# Antibody Fv variants against an actinomycete response regulator domain

The target is a response regulatory domain-containing protein from Actinomycetes, and the sequence used may be a single domain of it. The binding site spans helices, a strand and neighbouring loops.

Target sequence: MTNVLVLGRERHLVDASIAIITENGFQAIGVTRDEEAFALLDTGQFAAVLVGSGVEFASRPPVKRHAAPHGTVVLEARRVPMQTVQEHVRDEIVPQLRQL

Starting Fv: VH: EVQLVESGGGLVQPGGSLRLSCAASGFSLSDGETNWVRQAPGKGLEWVGEIKPNGLIPTTHYAESVKGRFTISRDDSKNSLYLQMNSLKTEDTAVYYCARELYEFDEDTDEWDFSQPWGQGTTVTVSS VL: DIVMTQTPLSLSVTPGQPASISCKSSQSLEQSESNTALNWVLQKPGQSPQRLIYEVSNRDSGVPDRFSGSGSGTDFTLKISRVEAEDVGVYYCMQFFYSQTFGQGTKLEIK

This is the structural model for those sequences.
């Protein structure tokens, strides 16, 4: 089963992302701190990790390092003009999850 | 040694096509984001587009000024990036650079080493 | 597109003196409370560009600590505490909030 980790900095946006992902038939867990994300990625249980647009540049290479040994795909959210976070996840992220 | 080398520039007529290459050595292009940036004679830098690492969809994004005319692609077996330029205009005259986000983890120091290598550039001239 | 406006466009500095370059964006570059999508790039005469600063204030490897960046929202500053001859060139701010756009550039010269 596709299990998705969501890493973001604002809890309400992480929760909004989880809601859209689960509504579309996937399983998701969300965290807001890097250390928590690293520990979860190291379990190897995730097919993908969604990194929110608010996550610092310096945090992104370590996420990729922790994901790579397990084949976990790193999906990086970005700001799109006139799109809410929910719209971005539904329109841009969920389609990528379906390709896994 | 980390290196990016652009090639394929030249003189072309308006409406023509040209394909630029960016060959990487010392690191893999598939592991990170790579950008094309251009500089018209006597002018500043202008972002052209990007290609994301493998496993992302969509994998490319473009500046509005080139969208629909330019295409970025990557050949992992040659560790090379390409910029296909179609329907060229005189405004596309520039030096074209590729640039890549590079980060390496030093396990001995537990530190990240961040840099952005750029190529030397290749010149495209669009003129009648 | 997000417009990036730099001031001044040209700056002439005596060696050893400080320099300051302002960059303003047409909209906020804050992606979160802890992430702002703004870099600084230098192009020395006859050379390819090179990044100096990522995410407002973080120096790339090998960049001297006399370079510092600051700012938030729409207003950003690059400072050079003591200008050296090797610092001549054109400095660009660049946003990567969505798409990417460069400022017009600020030419730094030694007088």
């Amino acid at each position: 089963m596709t299990n998705v980790l969501v890493l973001g900095r604002e809890r309400h946006l992480v929760d909004a992302s989880i809601a859209i992902i689960t509504e579309n038939g996937f399983q998701a867990i969300g965290v807001t701190r890097d250390e928590e994300a690293f520990a979860l990625l190291d379990t190897g249980q995730f097919a993908a990790v969604l990194v929110g647009s608010g996550v610092e540049f310096a945090s992104r290479p370590p996420v990729k390092r922790h994901a790579a040994p397990h084949g976990t795909v790193v999906l990086e959210a970005r700001r799109v003009p006139m799109q809410t976070v929910q719209e971005h996840v539904r329109d841009e992220i969920v389609p990528q999850l379906r390709q896994l | 040694e980390v290196q990016l080398v652009e090639s394929g520039g030249g003189l072309v007529q308006p409406g023509g096509s040209l394909r630029l290459s960016c060959a990487a050595s010392g690191f893999s292009l598939s592991d990170g984001e790579t950008n094309w940036v251009r500089q018209a004679p006597g002018k500043g830098l202008e972002w052209v587009g990007e290609i994301k690492p493998n496993g992302l969809i969509p994998t490319t994004h473009y500046a509005e000024s080139v969208k629909g005319r330019f295409t970025i692609s990557r050949d992992d077996s040659k560790n090379s990036l390409y910029l296909q330029m179609n329907s060229l205009k005189t405004e596309d005259t520039a030096v074209y650079y590729c640039a890549r986000e590079l980060y390496e983890f030093d396990e001995d120091t537990d530190e990240w080493d961040f840099s952005q290598p750029w190529g030397q550039g290749t010149t495209v001239t669009v003129s009648s | 597109d997000i417009v990036m406006t730099q001031t001044p466009l040209s700056l002439s500095v005596t060696p050893g003196q400080p320099a300051s370059i302002s960059c303003k964006s047409s909209q906020s570059l804050e992606q979160s409370e802890s992430n702002t999508a703004l870099n600084w790039v230098l192009q020395k005469p006859g050379q390819s560009p090179q990044r100096l600063i990522y995410e407002v204030s973080n120096r790339d490897s090998g960049v001297p600590d006399r370079f510092s960046g600051s700012g938030s929202g729409t207003d950003f500053t690059l400072k050079i505490s003591r200008v050296e001859a090797e610092d001549v060139g054109v400095y660009y701010c660049m946003q990567f909030f969505y798409s990417q756009t460069f400022g017009q550039g600020t030419k730094l010269e030694i007088k």

Binder residues are marked HC (heavy chain) or LC (light chain) and numbered sequentially along each chain, not by an antibody scheme. All structures and binding outcomes here are computed predictions, not measurements.

## 1. HC Phe105Trp

In the starting design, the initial baseline, HC Phe105 of CDR-H3 rests against target Arg65. With tryptophan, predicted affinity decreases sharply. The variant cannot be placed reliably on the target; the larger ring may not fit where phenylalanine does. The baseline stays.

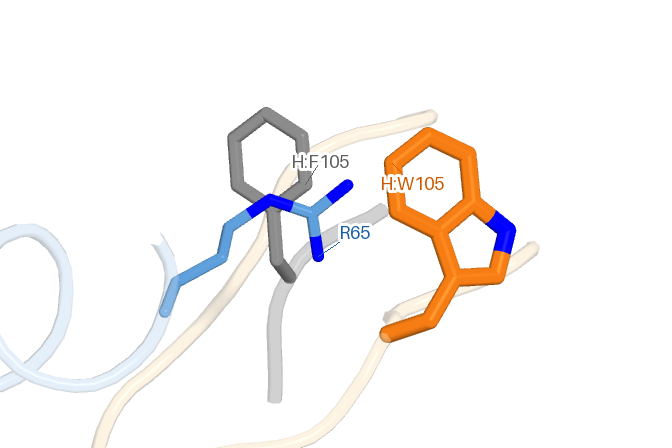
HC Phe105Trp is laid onto the baseline pose, with the old side chain gray, the new one orange and target Arg65 blue. Here and below, any dashes link polar atoms that lie close in one sampled model; some don't hold up in repeat predictions, and the text doesn't count them.

## 2. HC Tyr103His

HC Tyr103, also in CDR-H3, lies against target Pro61. Histidine brings a large decrease in predicted affinity and is dropped. No dependable complex emerges, but a smaller, more polar ring plausibly covers the proline less well.

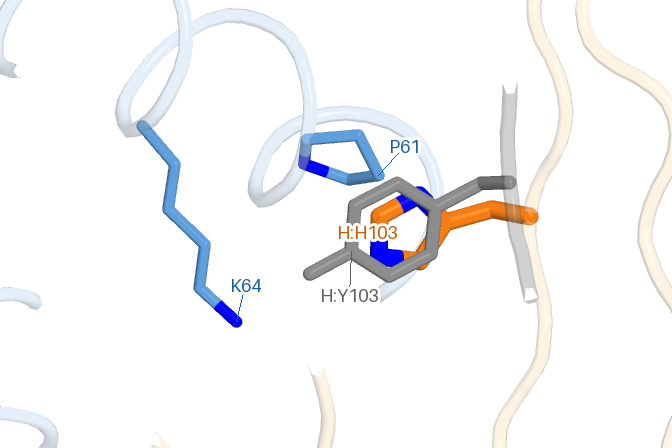
HC Tyr103His is shown with target Pro61 and Lys64.

## 3. HC Glu107Asn

Asparagine replaces a CDR-H3 glutamate that forms a salt bridge with target Arg65. Predicted affinity decreases steeply, so glutamate stays. The binding geometry is uncertain, though a neutral amide cannot pair charges with arginine, which is the likely cost.

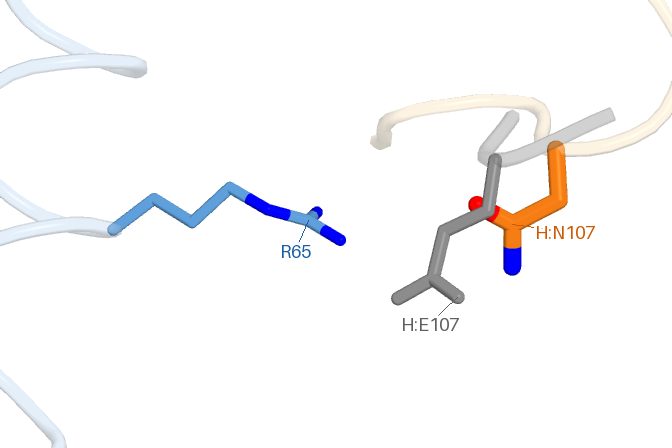
HC Glu107Asn appears with target Arg65.

## 4. LC Tyr54Phe

Framework residue LC Tyr54 packs against target Phe57, and this replacement removes its hydroxyl. Predicted affinity increases, and the variant becomes the baseline.

Phenylalanine keeps the contact, while in CDR-H2, HC Asn54 gains a hydrogen bond to the backbone of target Glu76. A wholly nonpolar ring may suit the aromatic partner better, although the local contacts do not explain the gain.

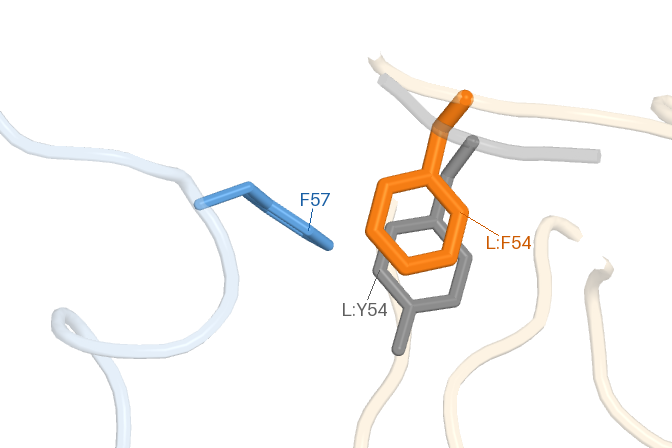
LC Tyr54Phe is drawn with target Phe57.

## 5. LC Phe97Val

LC Phe97 in CDR-L3 leans on target Arg79. Valine decreases predicted affinity and is not kept. The short, branched side chain hardly reaches the arginine, suggesting that a broad ring is needed to lie along it.

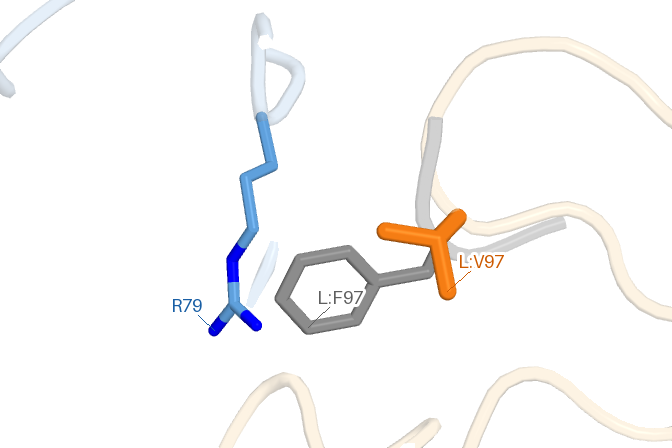
LC Phe97Val is shown with target Arg79.

## 6. LC Gln31Asp

In CDR-L1, LC Gln31 touches target Ser53 and Arg79, with a backbone hydrogen bond to the latter. With aspartate, predicted affinity decreases greatly, and the baseline stands. No trustworthy arrangement is found. Although an acid near arginine looks attractive, it may be too short, or poorly suited to nearby backbone carbonyls.

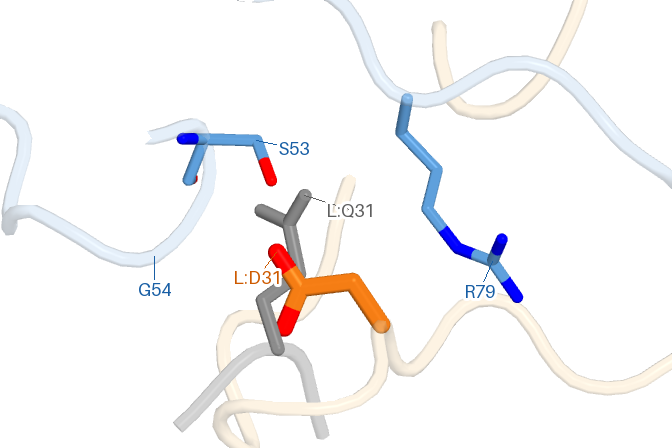
LC Gln31Asp appears with target Ser53, Gly54 and Arg79.

## 7. HC Gly55His

HC Gly55 in CDR-H2 only grazes target Val73, Val74, Leu75 and Gln96. Histidine increases predicted affinity and joins LC Tyr54Phe in the baseline.

The histidine packs against target Leu75 and Gln96 and hydrogen-bonds to the backbone of target Glu76, while HC Asn54 loses its bond there. HC Pro53 now touches that glutamate, and HC Asp31 gains a backbone hydrogen bond to target Lys64. Filling the space with a ring that can hydrogen-bond probably outweighs a new like-charge approach between HC Glu33 and target Glu76.

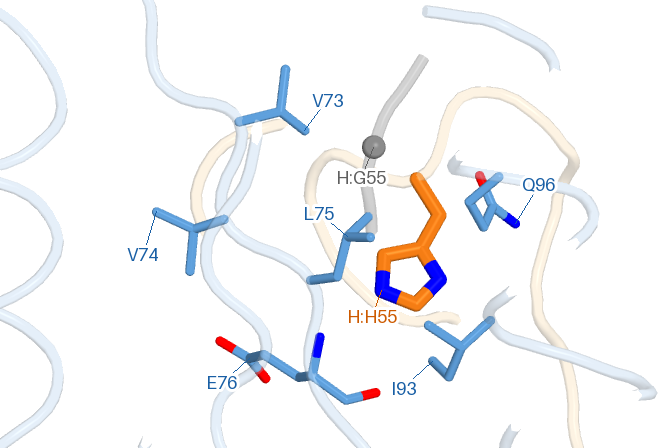
HC Gly55His is shown with target Val73, Val74, Leu75, Glu76, Ile93 and Gln96.

## 8. HC Phe105Gln

Glutamine replaces the HC Phe105 ring that sits on target Arg65. The decrease in predicted affinity is large, and phenylalanine is retained. The complex is too uncertain to interpret. Since tryptophan also fares badly, the position seems to need both an aromatic face and phenylalanine's size.

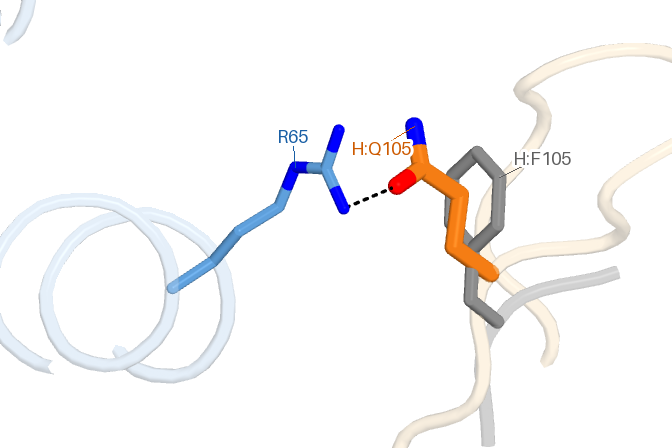
HC Phe105Gln is drawn with target Arg65.

## 9. LC Glu55Gln

LC Glu55 in CDR-L2 contacts target Glu56 and Phe57 and hydrogen-bonds to the latter's backbone. Its amide counterpart decreases predicted affinity sharply and is set aside.

Glutamine preserves the interactions with target Phe57 but loses target Glu56. Farther off, HC Glu50 stops packing against target Arg78, HC His61 gains a hydrogen bond to it, and HC Pro53 and Glu33 draw away from target Glu76. The carboxylate may help set the orientation of the whole Fv.

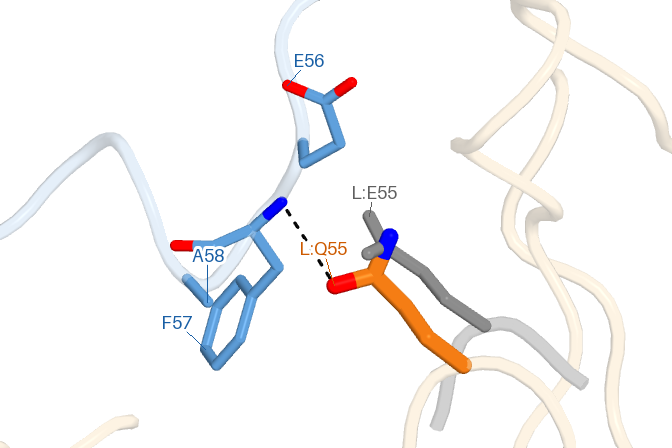
LC Glu55Gln appears with target Glu56, Phe57 and Ala58.

## 10. HC His55Phe

HC His55 touches target Leu75 and Gln96 and bonds to the backbone of target Glu76. When phenylalanine takes its place, predicted affinity decreases strongly, so histidine remains.

The new ring meets target Val73 instead. HC Leu56 loses its backbone hydrogen bond to target Gln96, and HC Pro53 leaves target Glu76. Bulk alone appears insufficient, and histidine's polar nitrogens probably help position the loop.

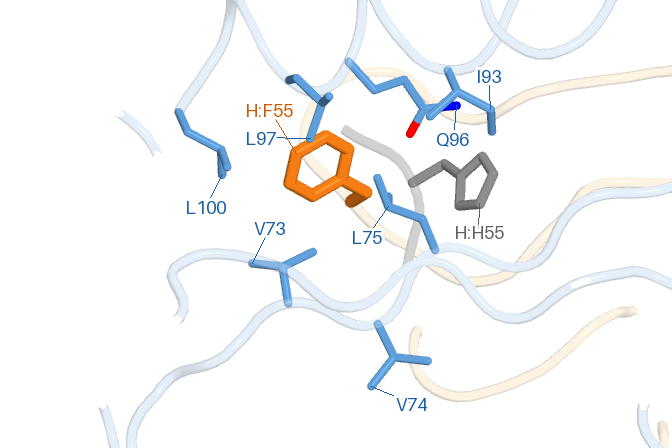
HC His55Phe is shown with target residues including Val73, Leu75 and Gln96.

## 11. LC Asn35Asp

LC Asn35 in CDR-L1 hydrogen-bonds to the backbone of target Ser53, Gly54 and Val55 and packs against target Gly54 and Glu56. Aspartate causes a steep decrease in predicted affinity and is discarded. No clear binding mode remains. The likely reason is that its side chain cannot donate hydrogen bonds and puts negative charge beside target Glu56.

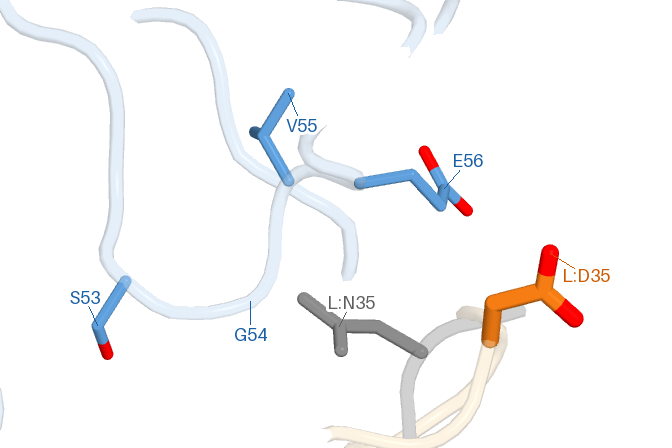
LC Asn35Asp is drawn with target Ser53, Gly54, Val55 and Glu56.

## 12. LC Phe97Leu

In the current baseline, LC Phe97 lies on target Arg79 and makes a backbone hydrogen bond to target Arg78. Predicted affinity decreases greatly with leucine, leaving the baseline unchanged.

Leucine keeps the packing but not the bond. LC Gln31 also loses hydrogen bonds to target Ser53 and Arg79, though HC His61 gains one to target Arg78. As with valine, an aliphatic group seems unable to support this region as the flat ring does.

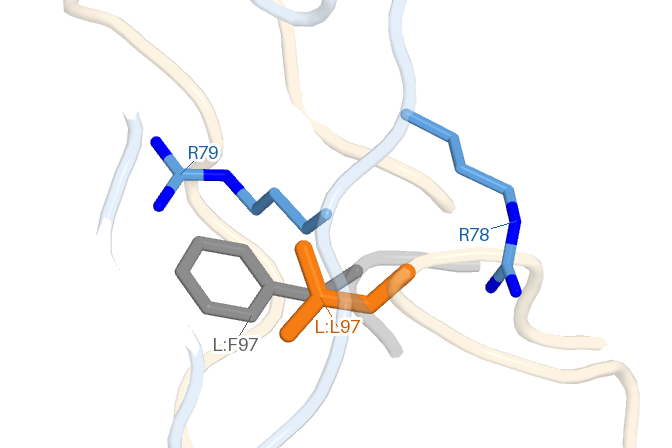
LC Phe97Leu appears with target Arg78 and Arg79.

## 13. LC Phe54Thr

Threonine replaces the LC Phe54 ring next to target Phe57. A large decrease in predicted affinity follows, and the ring stays.

Threonine still touches its partner, but LC Phe96 and Phe97 lose their backbone hydrogen bonds to target Arg78, and HC Pro53 parts from target Glu76. Tyrosine and phenylalanine may both act as spacers that keep the Fv seated.

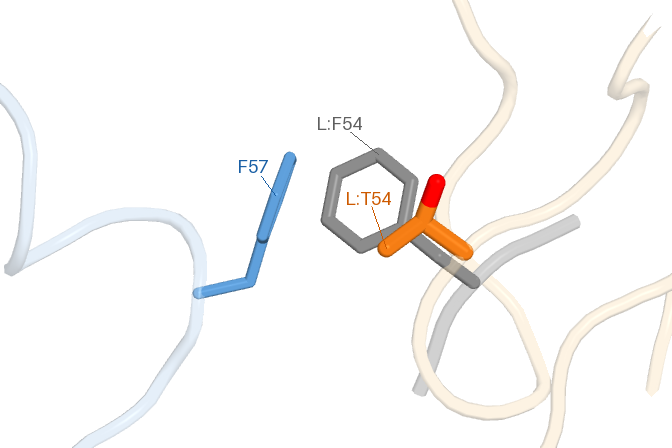
LC Phe54Thr is shown with target Phe57.

## 14. HC Asn54Thr

HC Asn54 now makes only glancing contact with target Lys64, Val73 and Val74. Threonine decreases predicted affinity sharply and is not carried forward.

It brushes target Leu75 and Gln96, while HC Pro53 loses target Glu76 and HC His55 loses target Leu75. Asparagine probably supports a CDR-H2 conformation that a beta-branched residue disturbs.

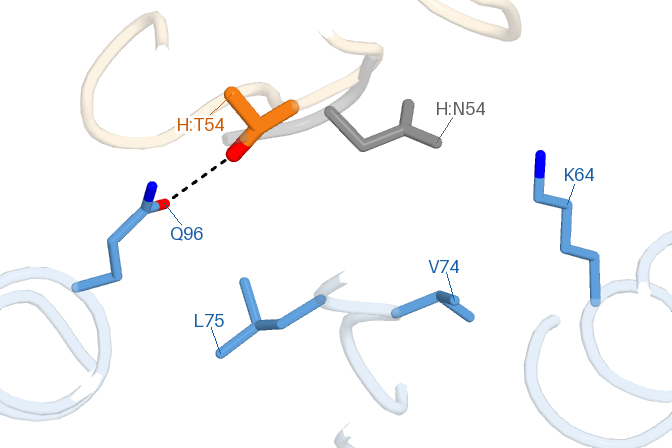
HC Asn54Thr is drawn with target Lys64, Val74, Leu75 and Gln96.

## 15. LC Glu55Trp

Tryptophan replaces LC Glu55, which sits against target Glu56 and Phe57 and bonds to the latter's backbone. Predicted affinity decreases steeply, and the baseline holds. The variant has no reliable placement. Like glutamine it lacks the carboxylate, and its bulk may also crowd the site.

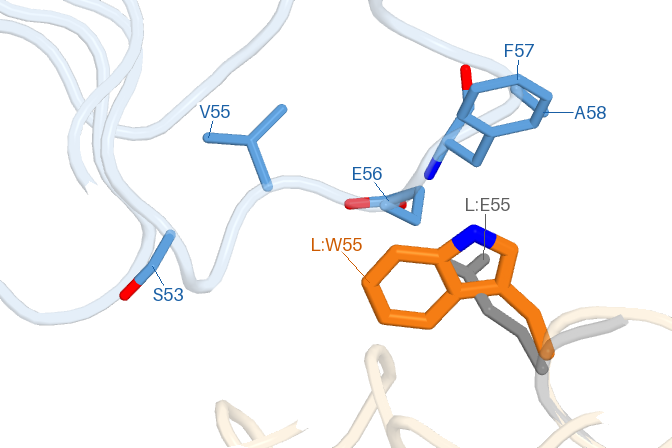
LC Glu55Trp is laid onto the baseline pose with target Ser53, Val55, Glu56, Phe57 and Ala58.

## The best design and what the target favors

The best design combines LC Tyr54Phe and HC Gly55His. Its predicted affinity is far above that of the start, and its interface is modelled with confidence.

Final Fv: VH: EVQLVESGGGLVQPGGSLRLSCAASGFSLSDGETNWVRQAPGKGLEWVGEIKPNHLIPTTHYAESVKGRFTISRDDSKNSLYLQMNSLKTEDTAVYYCARELYEFDEDTDEWDFSQPWGQGTTVTVSS VL: DIVMTQTPLSLSVTPGQPASISCKSSQSLEQSESNTALNWVLQKPGQSPQRLIFEVSNRDSGVPDRFSGSGSGTDFTLKISRVEAEDVGVYYCMQFFYSQTFGQGTKLEIK

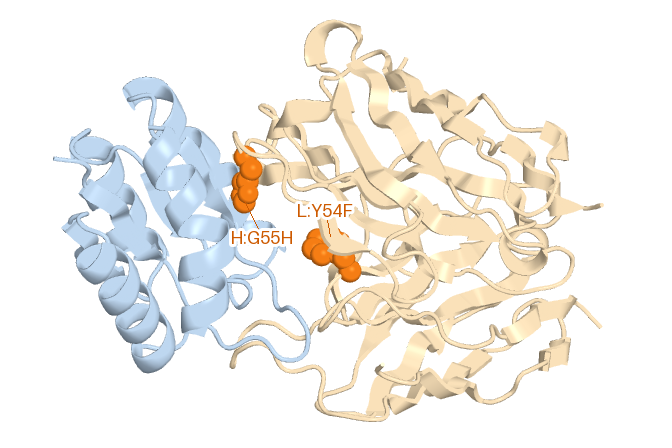
The whole final complex shows the target in pale blue, the binder in pale orange, and LC Phe54 and HC His55 as orange spheres.

The predictions favor aromatic side chains along the target surface from Phe57 to Arg65: phenylalanine at LC 54 and HC 105, and tyrosine at HC 103. HC Trp112 and Phe114 also pack there but are untested. Against target Arg79, LC Phe97 is preferred to either aliphatic replacement.

The favored polar contacts often involve the target's backbone: HC His55 at target Glu76, LC Gln31 and Asn35 at the loop from target Ser53 to Val55, and LC Glu55 at target Phe57. HC Asn54 is worth keeping, apparently for loop shape. So is HC Glu107, although its starting salt bridge is not among the final contacts.

The predictions argue against resizing the contacting rings, putting acids at LC 31 or 35, neutralizing LC Glu55, or trading HC His55 for a nonpolar ring. Even replacements that look conservative can carry a large predicted cost at these positions.